The target is dihydrofolate reductase from an uncultured bacterium.

Target sequence: MIAIVVAMDKNRAIGAENKIPWRIKSDLIRLSRLTRGNVVILGRKSFDSMVWYYDKSGKRMPGAQYIVVTRNSAYKPARDNAQVAHSVQGAIALAQSLGSTICVIGGGSIFDATLPYADVIYLTEVQTSIKDEVDAYFPELDPTEWREVSREHHRKNEQDQYDTEEIVLERV

Starting nanobody, numbered sequentially along the chain: QVQLQESGGGLVQAGGSLRLSCAASGNTSSTHVMGWYRQAPGKEREFVAAIRWSGRAYYADSVKGRFTISRDNAKNTVYLQMNSLKPEDTAVYYCASGLGEYWGQGTQVTVSS

Predicted complex (target, then binder):
């Protein structure tokens, strides 16, 4: 089973200025929970950002195995439980050989390429519209291909900039 | 948060059958995907089966054709029908919700030779 895990604004923006354009600790906790013990597919920029974040906190990265998608043949991921794939199809094949649930966590080009293979989307809709230079978007979903099976509103707490809608979609 | 309650474990002879149940209660927002994992003594937990809200099922190769996962969405309950049981199926079986976010306490399944 292949699951996409994504947070986006009301206009499908997922990144600005090469970073996540909000601070929502609750969504980081959700991401950690969803990826814990799973095989994780992501792009190199997203992986390097996670390594930087977890090196600063001293906490272990939650995924059991990471598959970093890059065309750079010389890239060496900064984790022992990380491997390189040079295509999305190669990443999926490698992830399937490793086991159970596959989580795709971005960035934008990885979401674009994996969407045709995804069974489920764990979508966090951040209740804002980013006005700055957006550098990545989540692709538009065909409403005839995807069925909403869960929706939950989450009020922001002291560590969240915005309210969120936690939505789960299944492929029809 | 979601609470998961397993039942139906026990002792059975090789070649026999058992049916596990998992009832979900509390915040059921994570029950769109449900699954079963198992852990034998001295081994890591392993995937057994998963089921989506729509009823589409996924199986580990070791149980394909012998085990059937199903769900009753009205009851928020997931079942694992285990047929043609083998001694190597002996384990604690755990119900899980979402992508493995939440776990039940487990139920012991023992298959005697």
């Amino acid at each position: 089973m292949i699951a996409i895990v994504v947070a986006m604004d009301k206009n499908r923006a997922i990144g600005a200025e090469n970073k996540i354009p909000w601070r929502i600790k609750s969504d980081l906790i959700r991401l950690s929970r969803l990826t814990r013990g799973n095989v994780v597919i992501l792009g190199r920029k997203s992986f390097d950002s996670m390594v930087w974040y977890y090196d600063k906190s001293g906490k272990r990265m939650p995924g059991a195995q990471y598959i970093v998608v890059t065309r750079n043949s010389a890239y060496k991921p900064a984790r022992d439980n990380a491997q390189v794939a040079h295509s999305v199809q190669g990443a999926i094949a490698l992830a399937q050989s490793l086991g159970s649930t596959i989580c795709v966590i971005g960035g934008g080009s990885i979401f674009d390429a994996t969407l045709p293979y995804a069974d489920v989307i764990y979508l966090t809709e951040v209740q804002t519209s980013i006005k700055d230079e957006v550098d990545a978007y989540f692709p538009e979903l065909d409403p005839t291909e995807w069925r909403e099976v869960s929706r939950e509103h989450h009020r922001k707490n002291e560590q969240d900039q915005y309210d969120t809608e936690e939505i789960v979609l299944e492929r029809v | 948060q979601v609470q998961l309650q397993e039942s139906g474990g026990g002792l059975v002879q090789a070649g026999g059958s058992l049916r596990l149940s998992c009832a979900a209660s509390g915040n059921t927002s994570s029950t769109h995907v449900m699954g079963w994992y198992r852990q034998a003594p001295g081994k890591e937990r392993e995937f057994v089966a998963a089921i989506r809200w729509s009823g589409r099922a996924y199986y580990a190769d070791s149980v394909k054709g012998r085990f059937t996962i199903s769900r009753d969405n009205a009851k928020n309950t997931v079942y694992l029908q285990m047929n043609s049981l083998k001694p190597e199926d002996t384990a604690v079986y755990y119900c899980a919700s979402g992508l493995g976010e939440y776990w039940g306490q487990g139920t012991q399944v023992t298959v005697s030779s």

Every structure and binding outcome here is a computed prediction, not a measurement.

For variant N27L, predicted target affinity is far lower than for the starting nanobody, which remains the working design. N27, in the binder's CDR1, hydrogen-bonds to target E152. Leucine has no polar group to offer that carboxylate, which may be why the variant has no reliable pose.

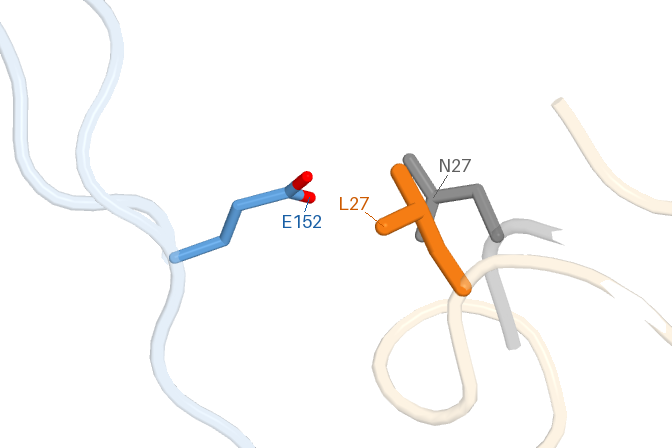
N27L overlaid on the working design's pose, with the old side chain in gray, the new one in orange and target E152 in blue. Each close-up shows one of several predicted models, with close polar atoms joined by dashes; the text counts only contacts that most of the models share.

With R52H and L99D, the predicted binding outlook is strongly negative. R52 in CDR2 forms a salt bridge with target E170 and hydrogen-bonds to the backbone of D119 and R171. L99 in CDR3 nestles among target A3, L34, T101 and Y122, with a backbone hydrogen bond to N38. No convincing complex forms in the model. A charge in that largely nonpolar patch is probably costly, though either edit could be responsible.

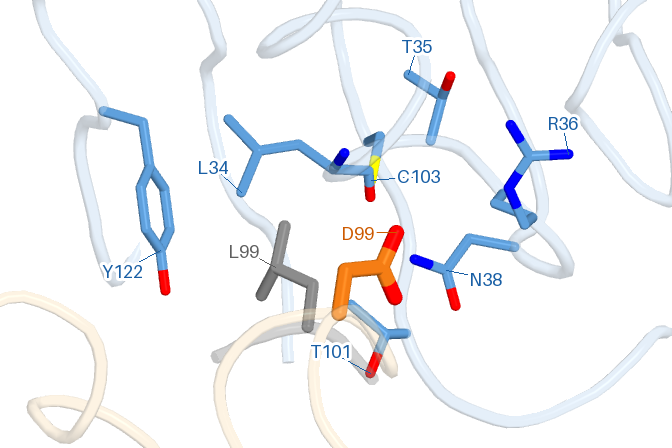
L99D overlaid on the working design's pose, near target L34, N38, T101 and Y122.

The binder with W53K is predicted to roughly match the working design. W53 in CDR2 rests on target V149 and makes a backbone hydrogen bond to E170, whereas lysine only grazes E170. The indole seems dispensable here, but with nothing gained, W53 stays.

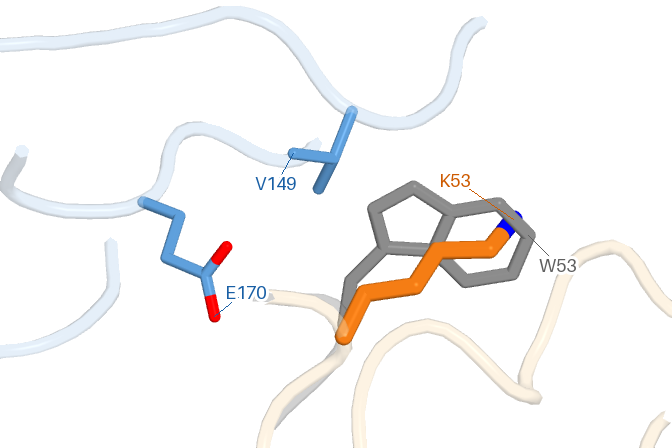
W53K beside target V149 and E170.

Computed affinity following S54T and E101D turns out much lower. S54 in CDR2 hydrogen-bonds to target E170 through both backbone and side chain, and E101 in CDR3 lies against the helical target residues R33 and L34. The variant's placement is uncertain. Both edits look conservative, but threonine adds a branch and aspartate shortens the reach, and their effects cannot be separated.

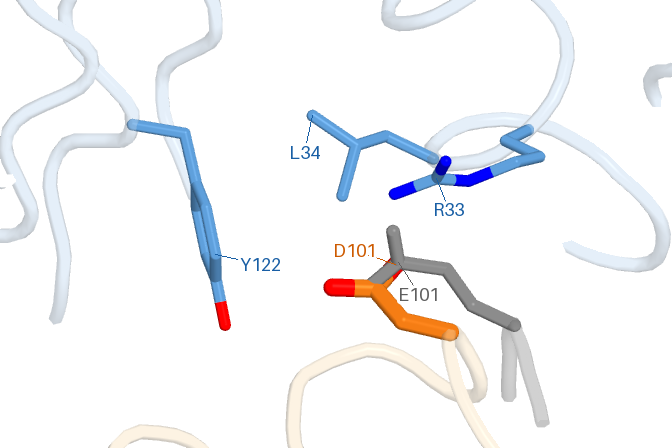
E101D near target R33, L34 and Y122.

With S29A in place, the binder is expected to underperform the working design. The hydroxyl of S29 in CDR1 hydrogen-bonds to target E152, while alanine merely brushes target S150. The missing bond is the likely cost in this pose, so serine stays.

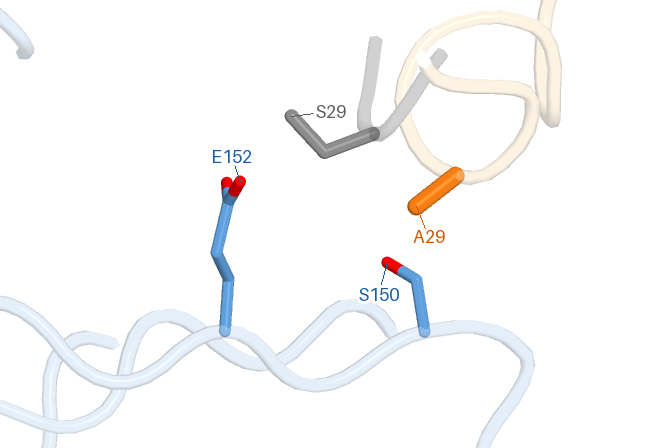
S29A near target S150 and E152.

For variant W53N with L99W, modelled target affinity is far below that of the working design. The edits replace the binder's ring on target V149 with a small amide and put a large ring into the patch around target A3, L34 and Y122. No dependable pose results. Since position 53 tolerates lysine, crowding at 99 is the more plausible cause, though neither edit is tested alone.

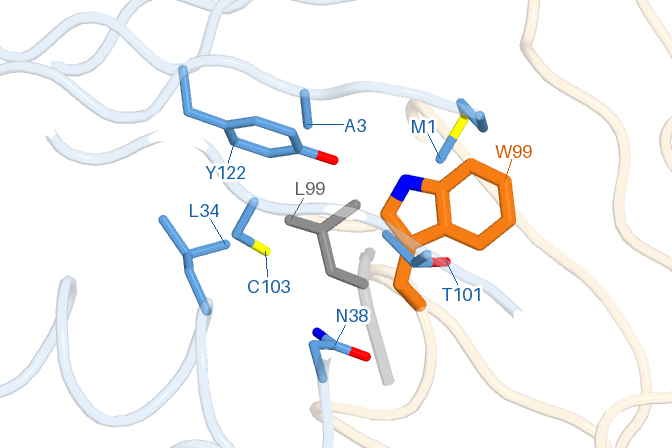
L99W overlaid on the working design's pose, among target A3, L34, T101 and Y122.

For R52P, the predicted binding outlook is positive, and this variant becomes the working design. The binder gives up arginine's salt bridge with target E170 and its hydrogen bonds to the D119 and R171 backbone, leaving proline simply packed against E170. Those contacts do not explain the gain. A compact ring may fit better here, or it may stiffen CDR2 in a useful shape.

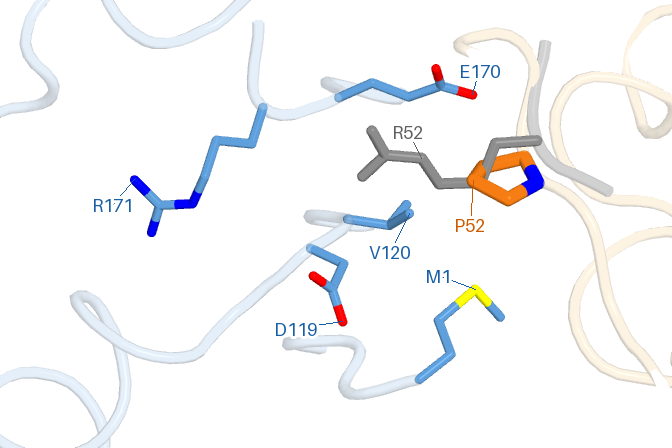
R52P with target M1, D119, V120, E170 and R171.

The binder with H32N is expected to be about level with the working design. H32 in CDR1 hydrogen-bonds to target Y122 and lies against Y122 and V168. Asparagine instead bonds to target S150 and leans on V149 and V168. One polar partner replaces another in what looks like an even trade, and the edit is set aside.

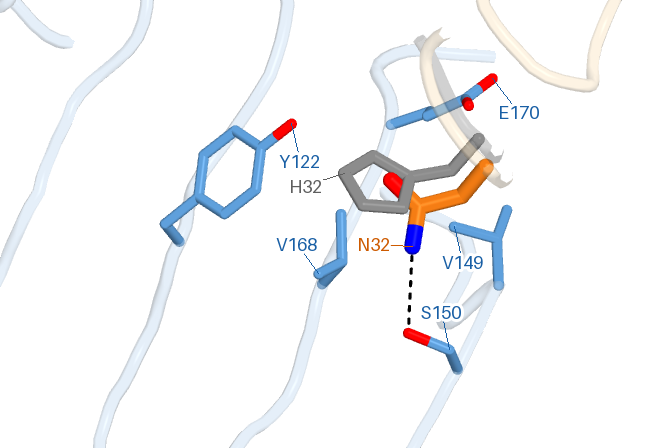
H32N among target Y122, V149, S150 and V168.

Predicted affinity following R56E and E101D comes out much lower. R56 in CDR2 makes only glancing contact with target D119, while binder E101 now has a salt bridge with target R33. The model cannot place the variant with confidence. Glutamate at 56 may repel D119, and aspartate at 101 may fall short of R33. Both variants so far that contain E101D fare badly, but each carries another edit.

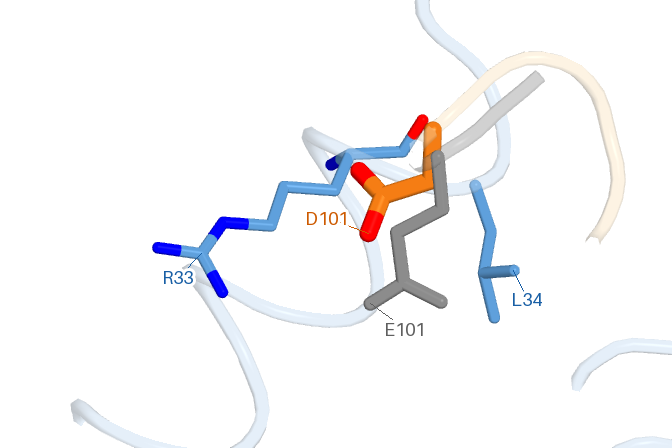
E101D beside target R33 and L34.

With Y58N and L99I in place, the binder is predicted to fall far behind the working design. Y58 in CDR2 covers target M1 and D119 and hydrogen-bonds to D119, and asparagine offers much less surface. Isoleucine keeps position 99 hydrophobic but moves the branch toward the backbone. No trustworthy pose emerges, and either the lost ring or the altered shape could account for it.

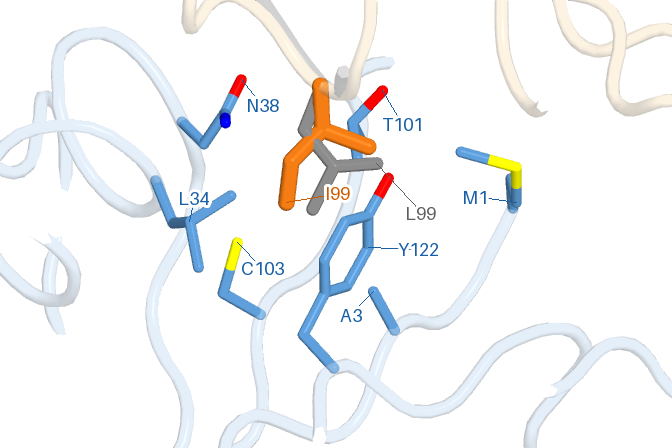
L99I among target A3, L34, T101 and Y122.

For variant S29R with V33M, computed target affinity is similar to that of the working design. Arginine replaces serine's hydrogen bond to target E152 with salt bridges to E152 and E166 and a hydrogen bond to H154. Also in CDR1, methionine at 33 keeps valine's contact with target M1 but loses V120. The edits may offset each other, or exposed charge pairs may add little. Neither is carried forward.

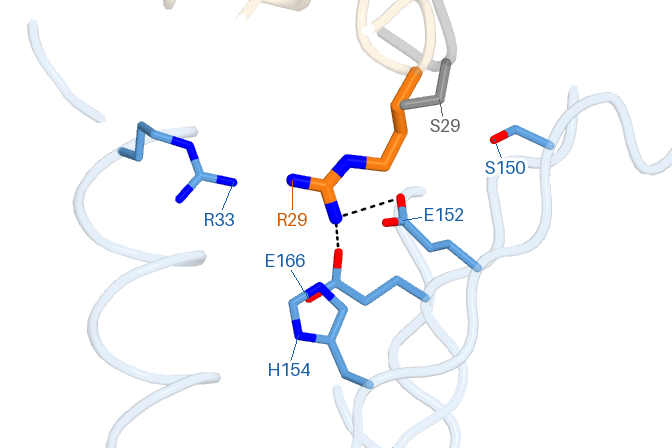
S29R near target E152, H154 and E166.

For S54L, the predicted binding outlook is strongly positive, and the edit joins R52P in the working design. By now, serine contributes only a backbone hydrogen bond to target E170. Leucine keeps that bond and settles against R147, V149 and E170 on the target's strands. The gain probably comes from covering the valine and the nonpolar stems of its charged neighbours.

The surrounding contacts shift too. Binder P52 picks up target V120, binder H32 leaves target Y122 for S150, and binder S29 loses its hydrogen bond to target E152. That bond is evidently not required in the adjusted pose.

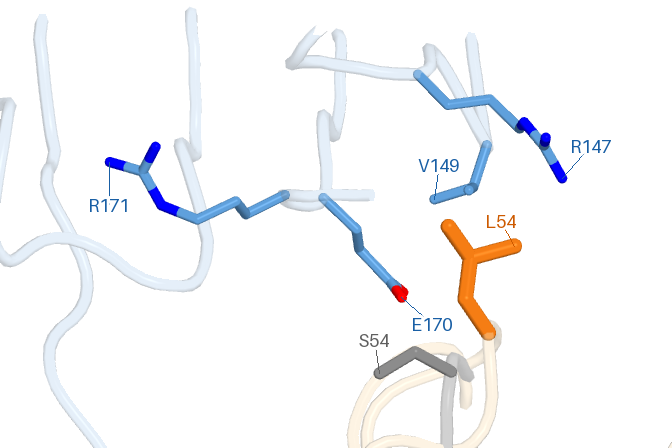
S54L with target R147, V149, E170 and R171.

The binder with S29G and L99P is predicted to trail the working design by a wide margin. S29 now only skims target E152, and glycine is similarly peripheral. Proline at 99 keeps the backbone bond to target N38 and still meets L34, T101 and Y122, but exchanges A3 for C103. So modest a change in contacts hardly explains the drop. Proline may fill the patch poorly or strain CDR3, and glycine may loosen CDR1.

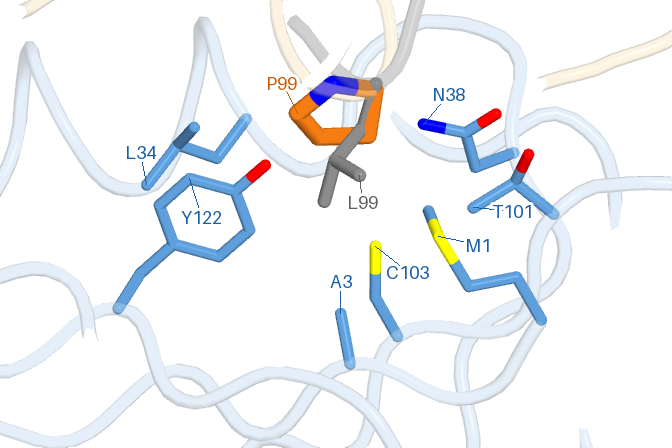
L99P among target A3, L34, T101, C103 and Y122.

Modelled affinity following H32N and Y58F turns out higher, and both edits enter the working design. Histidine at 32 only rests on target V149 and S150, whereas asparagine keeps V149 and hydrogen-bonds to S150. Phenylalanine at 58 retains tyrosine's packing on target M1 and D119 but drops the hydrogen bond to D119, and binder R56 gains a salt bridge with that aspartate. Removing the hydroxyl may free D119 for the arginine. H32N alone was neutral, but in a different background, so the credit belongs to the pair.

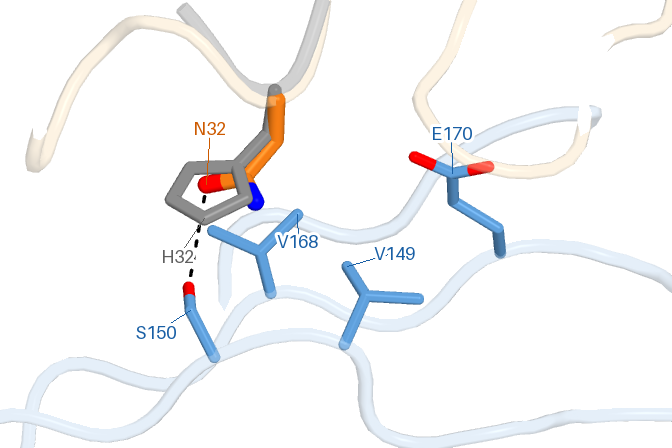
H32N near target V149, S150, V168 and E170.

With N32Y and P52F in place, the binder is expected to do far worse than the working design. Tyrosine at 32 lies on target V149 and S150 without asparagine's hydrogen bond. Phenylalanine at 52 keeps proline's contacts with target M1, V120 and E170 and adds D119. The extra contact does not rescue the pair, perhaps because the rings crowd the interface or CDR2 loses proline's rigidity.

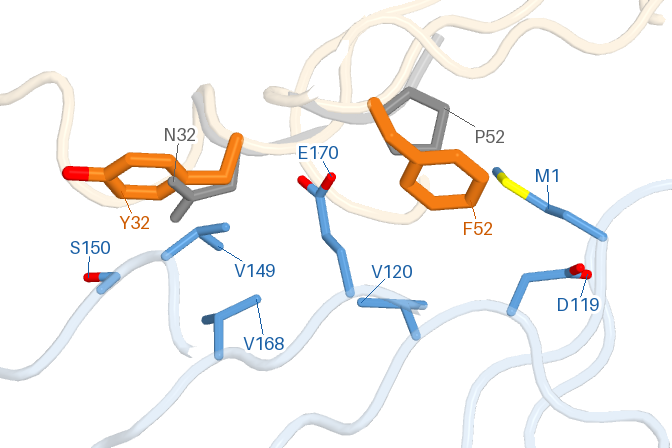
P52F and N32Y with target M1, D119, V120, V149, S150 and E170.

For variant F58H with L99Y, predicted target affinity is far lower than for the working design. Histidine puts a more polar ring where binder F58 meets target M1 and D119. Tyrosine brings bulk and a hydroxyl to the leucine's seat by target A3, L34 and Y122. The complex has no credible pose. A poor fit at 99 would agree with the other variants there, but F58H may contribute.

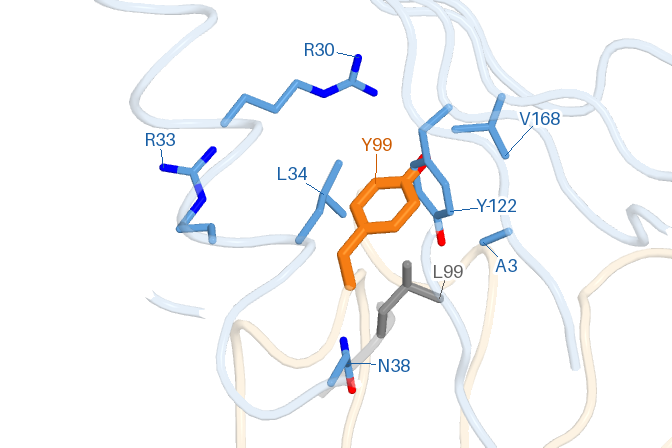
L99Y overlaid on the working design's pose, near target A3, L34, N38 and Y122.

With L54I and F58Y, the computed binding outlook is strongly negative. Isoleucine meets the same target residues as leucine, R147, V149 and E170, and keeps the backbone bond to E170. Tyrosine restores the hydrogen bond to target D119, and binder R56 loses its salt bridge there. This supports the idea that the hydroxyl and the arginine compete, although isoleucine's branching could also spoil the fit without changing its partners.

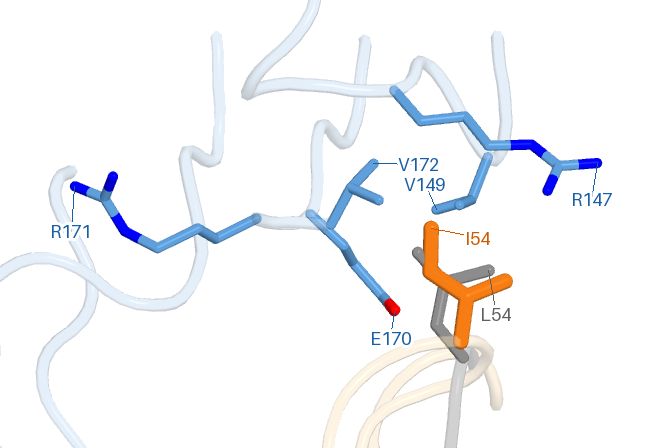
L54I with target R147, V149 and E170.

The binder with F58W and L99S is predicted to underperform the working design badly. Tryptophan enlarges the ring facing target M1 and D119, while serine is probably too small and polar to replace leucine against target A3, L34 and Y122. The model finds no reliable arrangement, and neither edit is kept.

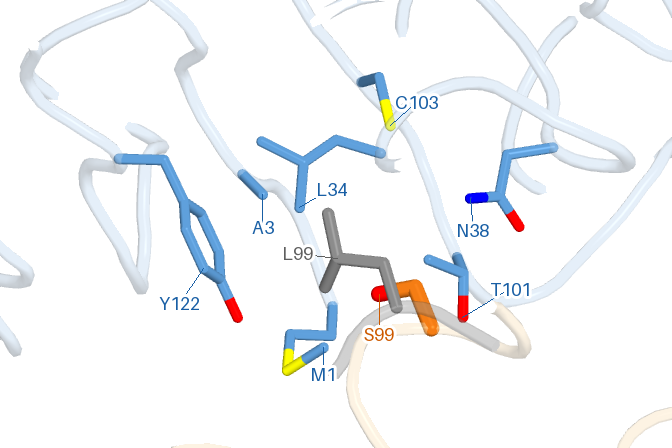
L99S overlaid on the working design's pose, among target A3, L34, T101 and Y122.

The best design overall carries H32N, R52P, S54L and Y58F. Its modelled interface is confident, and it is predicted to bind far better than the starting nanobody.

Final sequence: QVQLQESGGGLVQAGGSLRLSCAASGNTSSTNVMGWYRQAPGKEREFVAAIPWLGRAFYADSVKGRFTISRDNAKNTVYLQMNSLKPEDTAVYYCASGLGEYWGQGTQVTVSS

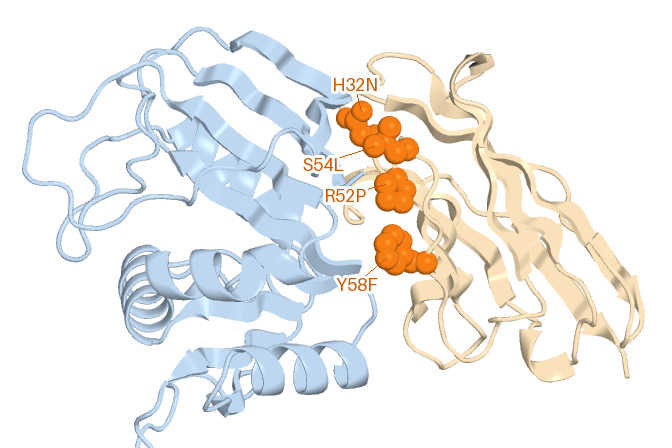
The final complex, with the target in pale blue, the binder in pale orange and the side chains that differ from the start as orange spheres.

The predictions favor a binder that covers this target's strands with well-fitted nonpolar side chains. The clearest gains are in CDR2: leucine at 54 against target R147, V149 and E170, and compact proline at 52 against target M1, V120 and E170, with the backbones of binder 53 and 54 bonding to E170. Binder V33 adds packing on target M1 and V120. In CDR3, the predictions favor leucine at 99 against target A3, L34, T101 and Y122. Every variant replacing it fares far worse, though always with a second edit.

Around this packing, the favored polar contacts are a small amide at binder 32 for target S150, arginine at 56 for target D119 alongside a hydroxyl-free phenylalanine at 58, and glutamate at 101 for target R33. Framework Y37 also hydrogen-bonds to target T101.

The predictions disfavor leucine at 27 and, in the starting pose, alanine at 29. On the weaker evidence of paired edits, they also argue against large rings at 32 and 52, β-branched residues at 54, an acid at 56 and a shorter acid at 101. Extra salt bridges alone are a poor guide to predicted affinity here, where shape appears to matter more.